# Substitutions in a minibinder against ribosomal protein bS6

The target was small ribosomal subunit protein bS6 from Hyphomicrobiales.

Target sequence: MPLYEHVYLARQDITNQQVESITKSIEDTVKDEGGSIDRIEYWGLRQLAYKIKKNRKAHYTMMNINASSETLKKVERQISLNENILRHISIKVDKFEDGPSLMMNSRSTESSE

Starting binder: GEEEEEEREREFRRAMRELQRFLARRGGPPSRYERQQLIEAFASGSPEALRELLRELRREAEQ

Structure prediction before any mutation:
């Protein structure tokens, strides 16, 4: 079954709990379709290179998704309908990393204000 | 201002689409190194980072 590293960016003005709710909704969709989530990493509230829909920062979340491409399309559609999500990317990979992503190491330098 | 920000977002989306299309046509998953570069470029949020990465991947494919 395909493996994806999925990252999404959420509006700066929602809470971490609201981010967790979005993540849970995506996880539920994946699981309902027979997939699984290997790891979830919250990368923090980070500065954007430019404003996106008037946001200067965004909540970055990474999800390691084990699912069919059809399931991933459903997730991406769900994301496109969510007004709180600014961007997303899914990258097909051959294996997940065992340890924290590099973004976890740089998290504190970007999480001001 | 706002028009410049929208242009940057369009550039980002275009660069991302080209990158994903390249990876799909190549047929194999990115290497561990390539995956790290992809995530770093995406996390920066800049179209320039994505375009630079695509140029590197195309050069490697020509070799």
């Amino acid at each position: 079954m395909p493996l994806y590293e999925h990252v999404y960016l959420a509006r700066q003005d929602i809470t971490n709990q609201q981010v967790e709710s979005i993540t849970k909704s995506i996880e539920d969709t994946v699981k309902d379709e027979g997939g699984s989530i290997d790891r979830i990493e919250y990368w923090g509230l980070r500065q954007l290179a430019y404003k996106i829909k008037k946001n200067r920062k965004a909540h970055y979340t990474m999800m390691n998704i084990n699912a069919s491409s059809e399931t991933l399309k459903k997730v991406e559609r769900q994301i496109s309908l969510n007004e709180n999500i600014l961007r997303h990317i899914s990258i097909k990979v051959d294996k997940f990393e065992d340890g924290p992503s590099l973004m976890m190491n740089s998290r504190s330098t970007e999480s001001s204000e | 201002g706002e028009e410049e920000e929208e242009e940057r977002e369009r550039e980002f989306r275009r660069a991302m689409r080209e990158l994903q299309r390249f990876l799909a046509r190549r047929g194999g998953p990115p290497s561990r190194y390539e995956r790290q570069q992809l995530i770093e470029a995406f996390a920066s949020g800049s179209p320039e980072a994505l375009r630079e990465l695509l140029r590197e991947l195309r050069r490697e494919a020509e070799q």

All structures and binding outcomes described here were predicted computationally, not measured.

## 1. E7R and P30I

E7R in helix 1 and P30I in the following loop left predicted binding essentially unchanged. Neither Glu7 nor Arg7 steadily engaged the target. Ile30 lay against target Ile91, as proline had, and added a backbone hydrogen bond with target Lys92. Unlike proline, isoleucine has a backbone NH to donate, but the bond brought no evident gain. The starting design remained the baseline.

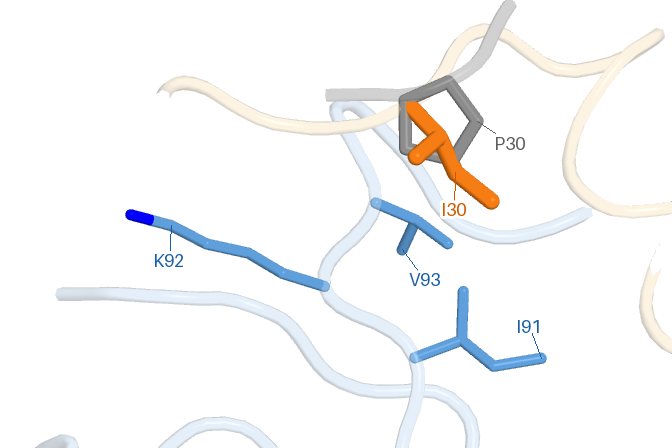
P30I near target Ile91, Lys92 and Val93, with the old side chain gray, the new one orange and target residues blue. The close-ups each come from a single predicted structure, whose polar contacts are dashed; the discussion ignores those that don't recur across predictions.

## 2. Q20L and R35F

The mutant combining Q20L in helix 1 with R35F in helix 2 ranked worse and was discarded. Binder Gln20 had only grazed target Ile89 and Ser90, whereas Arg35 had formed salt bridges with target Glu5 and Glu97. Phenylalanine cannot pair with those acids, a plausible cause, although the mutant could not be placed reliably and neither substitution was tested alone.

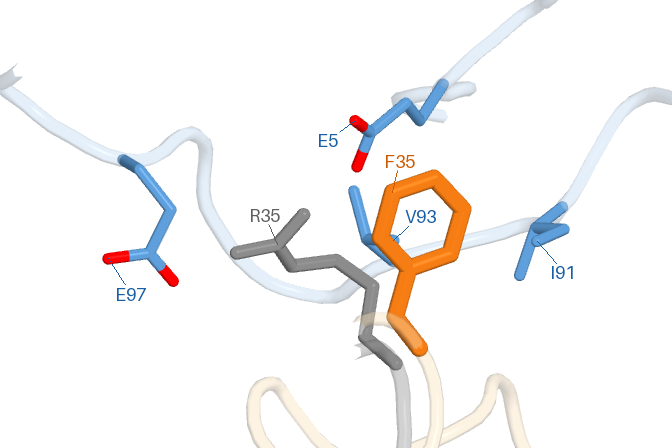
R35F laid onto the earlier design's pose, with target Glu5, Ile91, Val93 and Glu97.

## 3. L23R

With L23R in helix 1, the design ranked about level with the baseline. Leu23 had made no lasting contact, and the longer arginine only brushed target Ile91 and Lys92, perhaps too lightly to matter. The baseline was retained.

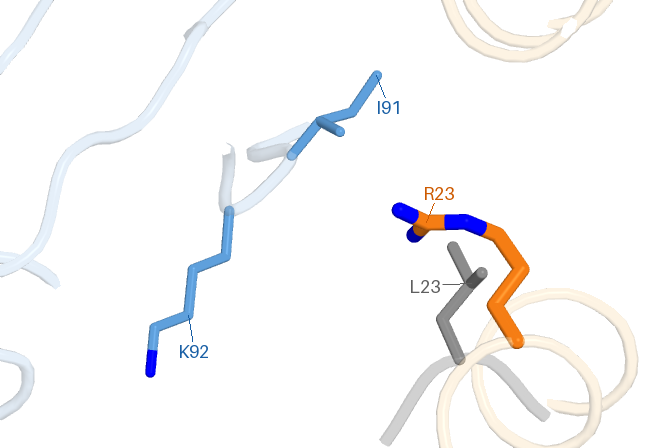
L23R beside target Ile91 and Lys92.

## 4. F12Q and F42I

Predicted binding was greatly reduced by F12Q in helix 1 together with F42I in helix 2. Binder Phe12 had rested on target Arg87, and Phe42 had covered a largely nonpolar patch of target strands at Val7, Leu9, Arg87, His88 and Ile89. No dependable complex emerged for this rejected mutant. A polar glutamine and a smaller, branched isoleucine probably could not replace the rings' broad packing.

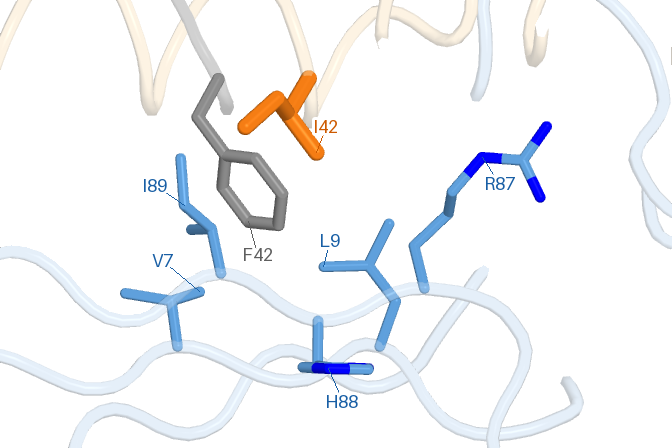
F42I with target Val7, Leu9, Arg87, His88 and Ile89.

## 5. P29L and R32K

Pairing P29L in the first loop with R32K in helix 2 made little difference to the ranking. Leu29 kept proline's contacts with target Val93 and Asp94 and also reached Lys92. Binder Lys32 preserved the salt bridge to target Glu97 without arginine's close approach to the like-charged Lys95. However, binder Pro30 lost contact with target Ile91, and binder Ala43 with target Met103. Gains and losses may have cancelled, and neither substitution was kept.

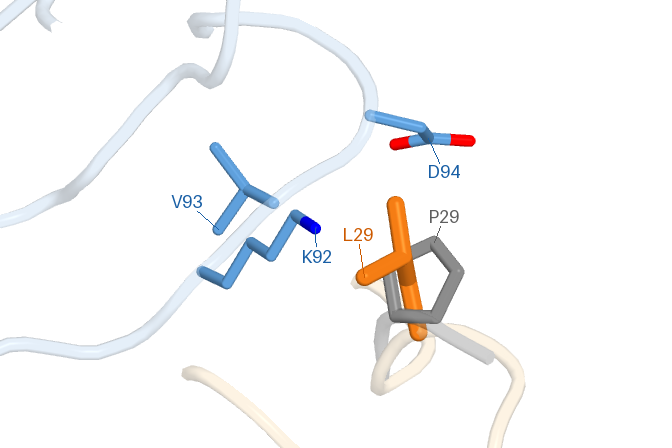
P29L alongside target Lys92, Val93 and Asp94.

## 6. E9S and P29E

E9S in helix 1 and the loop substitution P29E scored about the same as the baseline, which stayed in place. Binder Glu9 had made a hydrogen bond to target Tyr50 and a salt bridge to Arg87; the short, neutral serine only hydrogen-bonded to Arg87. Glu29 added target Lys92 to proline's contacts, while binder Ala43 lost target Met103. Position 29 thus appeared tolerant of both nonpolar and charged side chains.

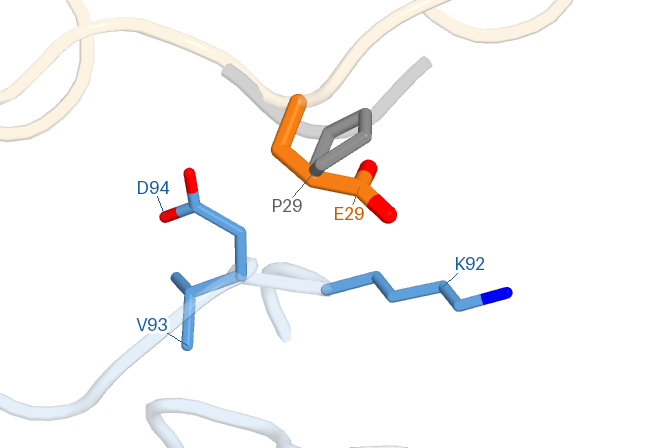
P29E alongside target Lys92, Val93 and Asp94.

## 7. F42L

On its own, F42L in helix 2 scored below the baseline and was dropped. Leucine still met target Val7 and Ile89 but no longer reached Leu9, Arg87 or His88. Binder Ile39 also lost target Ile91, and binder Ala43 lost target Met103. Because leucine is also hydrophobic, this suggested that the ring's size and flat shape mattered.

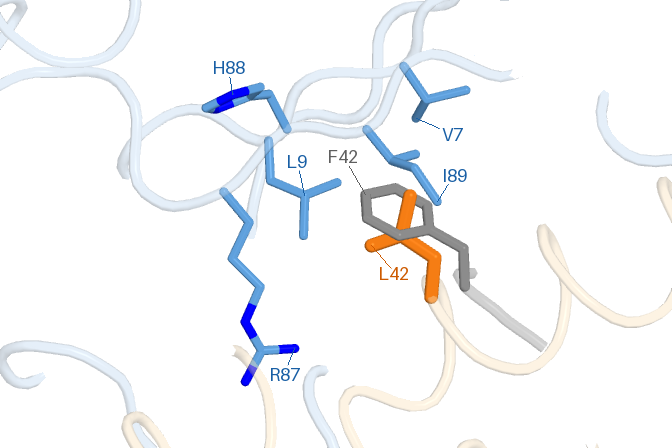
F42L with target Val7, Leu9, Arg87, His88 and Ile89.

## 8. A43G and G45P

A mutant carrying A43G in helix 2 and G45P in the next loop was predicted to bind more weakly, and was set aside. Binder Ala43 had nestled against target Tyr60 and Met103, with a backbone hydrogen bond to Tyr60, while the backbone of binder Gly45 had bonded to target Arg87. The mutant's placement was uncertain. Glycine tends to loosen helices and proline restricts turns, so either could have disturbed those bonds.

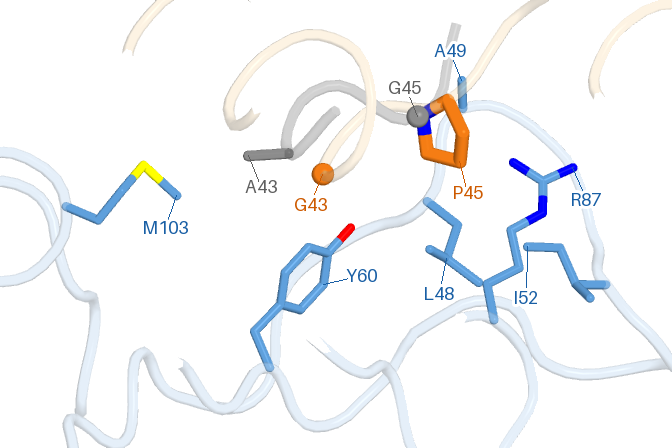
A43G and G45P among target Leu48, Ala49, Ile52, Tyr60, Arg87 and Met103.

## 9. Q20R and S44E

Q20R in helix 1 and S44E in helix 2 improved predicted binding, and both entered the baseline. Arg20 skimmed target His88 and Ile89, where glutamine had skimmed Ile89 and Ser90. Glu44, like serine, had only marginal contact with target Ala49. Packing was lost between binder Arg32 and target Glu97, and between binder Gln36 and target Leu102. These contacts did not explain the gain, and neither substitution could be credited separately.

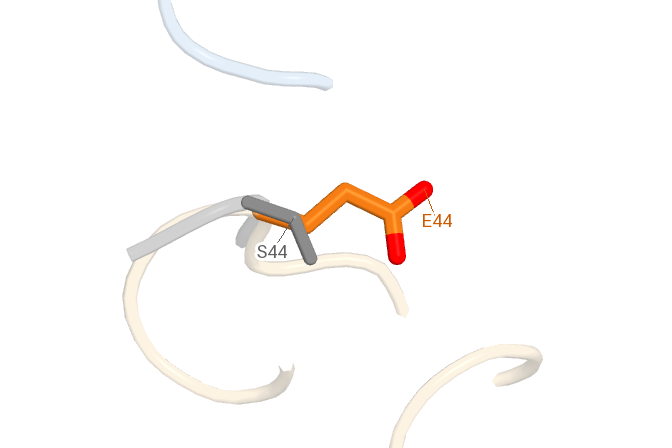
S44E, with no target residue near enough to be drawn.

## 10. F12Y and F42Y

Introducing F12Y in helix 1 and F42Y in helix 2 put the design far below the new baseline, and neither was retained. No trustworthy binding arrangement was found. Tyrosine keeps the ring but adds a hydroxyl that needs room and a polar partner. That group may have fitted poorly where Phe42 had met target Val7, Leu9 and Ile89, though the change at position 12, beside target Arg87, could also have contributed.

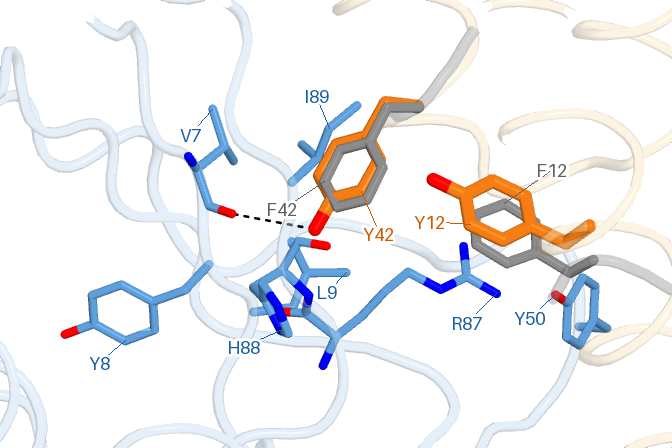
F42Y and F12Y with target Val7, Tyr8, Leu9, Tyr50, Arg87, His88 and Ile89.

## 11. R20K and F42L

The combination of R20K in helix 1 and F42L in helix 2 ranked far worse and was rejected. The modelled complex was too uncertain to show new contacts. Lysine conserved the charge of Arg20, which had scarcely reached the target, so suspicion fell mainly on removing the Phe42 ring from the target's strands, already costly in mutant 7.

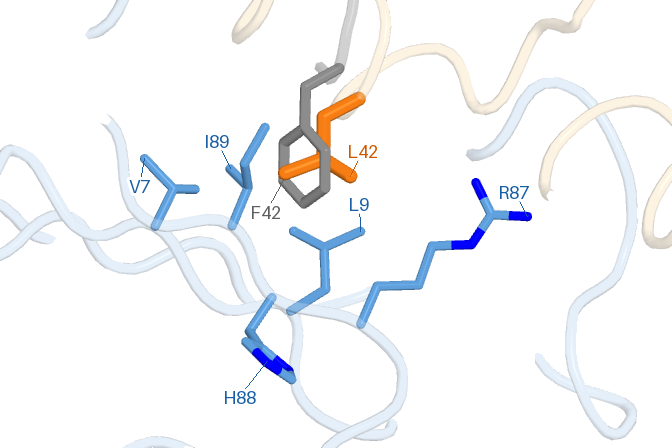
F42L near target Val7, Leu9, Arg87, His88 and Ile89.

## 12. F42E and G45S

With F42E in helix 2 and G45S in the adjoining loop, predicted binding fell sharply, so the baseline stood. The binder had no well-defined position on the target. Burying glutamate's charge against target Val7, Leu9 and Ile89 would probably be costly, and serine may also have altered the turn through which binder Gly45 had bonded to target Arg87.

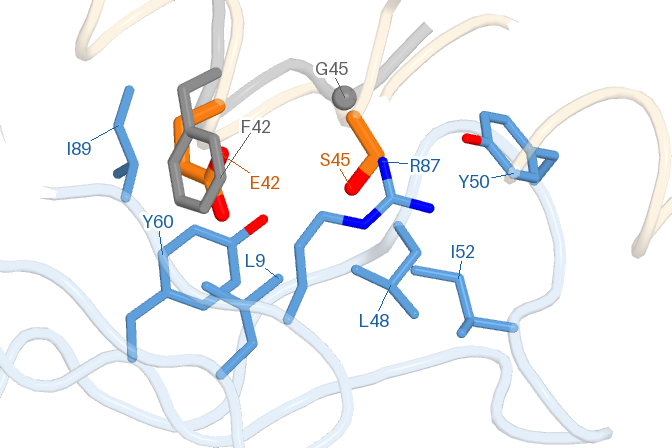
F42E and G45S amid target Leu9, Leu48, Tyr50, Ile52, Tyr60, Arg87 and Ile89.

## 13. L23R

L23R in helix 1, now made alongside Arg20 and Glu44, ranked far better and became the baseline. Where Leu23 had lacked a steady contact, Arg23 settled against target Ile91, plausibly using the nonpolar stretch of its long side chain. The same substitution had been neutral in mutant 3, so its benefit depended on Q20R, S44E or both. The contacts did not reveal why.

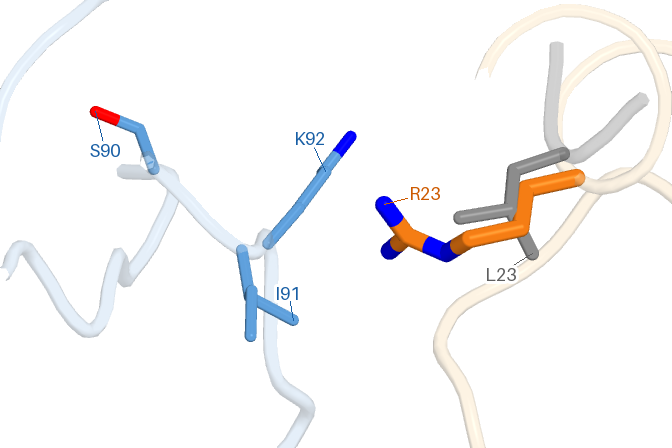
L23R beside target Ser90, Ile91 and Lys92.

## 14. A43G and A49E

The design with A43G in helix 2 and A49E in helix 3 was predicted to bind far more weakly and was not kept. Its contacts could not be assigned with confidence. Binder Ala49 had no stable target partner, whereas Ala43 had made the backbone hydrogen bond to target Tyr60. As in mutant 8, glycine may have loosened this helix end, but A43G was never isolated.

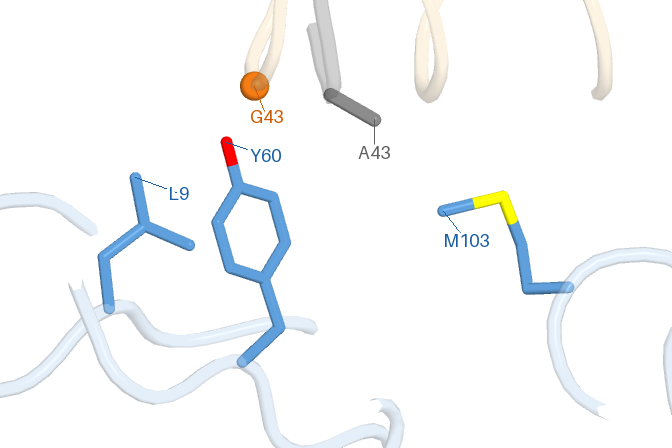
A43G near target Leu9, Tyr60 and Met103.

## 15. F42L and G45A

F42L in helix 2, joined by G45A in the next loop, scored far below the baseline and was discarded. No convincing bound structure resulted. Losing the ring's packing was a likely cause. Alanine might also have strained the loop that bonded to target Arg87, but its share could not be separated.

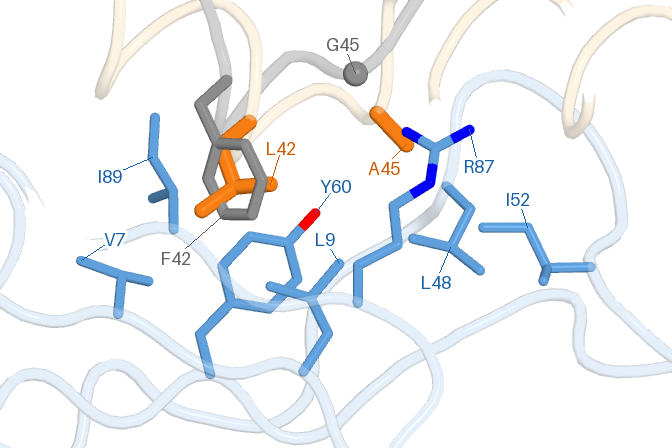
F42L and G45A with target Val7, Leu9, Leu48, Ile52, Tyr60, Arg87 and Ile89.

## 16. F42L

Made alone on the current baseline, F42L greatly reduced predicted binding, and Phe42 stayed. Unlike mutant 7, this one could not be reliably positioned on the target. The helix 2 substitution was therefore enough for a large loss without G45A, suggesting that the accumulated gains still relied on the ring covering the target's strands.

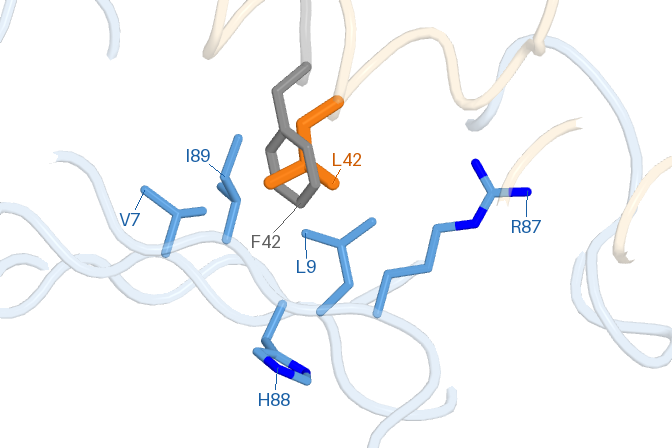
F42L beside target Val7, Leu9, Arg87, His88 and Ile89.

## The resulting design and the target's preferences

The best design was mutant 13, carrying Q20R, L23R and S44E. It ranked far better than the start and had a confidently predicted interface.

Final binder: GEEEEEEREREFRRAMRELRRFRARRGGPPSRYERQQLIEAFAEGSPEALRELLRELRREAEQ

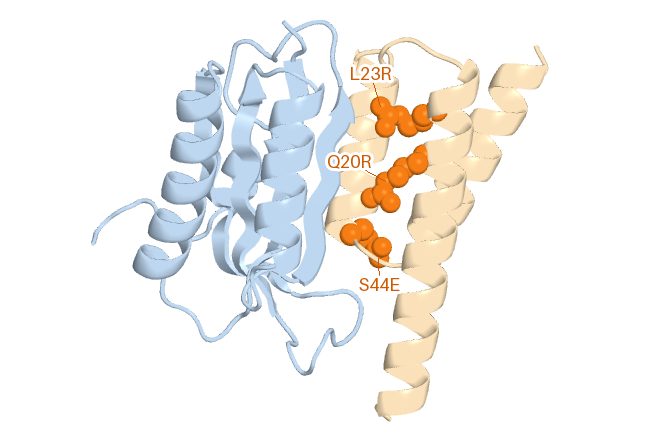
The whole final complex, with the target pale blue, the binder pale orange and side chains that differ from the start as orange spheres.

The predictions most clearly favored phenylalanine at binder position 42, over target Val7, Leu9 and Arg87 through Ile89. Other nonpolar binder residues extended this packing: Phe12 on target Arg87, Met16 on target Ile89, and Leu38 and Ile39 on target Ile91. Of these, only Phe12 was varied, and never alone.

Around that core, the favored design matched charges, with binder Arg35 facing target Glu5 and Glu97, and a basic residue at binder position 32 facing Glu97. Arginine at binder position 23 helped when Arg20 and Glu44 were present. Binder positions 7, 9, 29 and 30 tolerated the substitutions tried, without net benefit.

The predictions argued against smaller, charged or hydroxyl-bearing replacements for Phe42, with leucine the only one tested alone. On the weaker evidence of paired substitutions, they also favored keeping the charge of binder Arg35 and leaving Ala43 and Gly45 intact, with their backbones bonded to target Tyr60 and Arg87.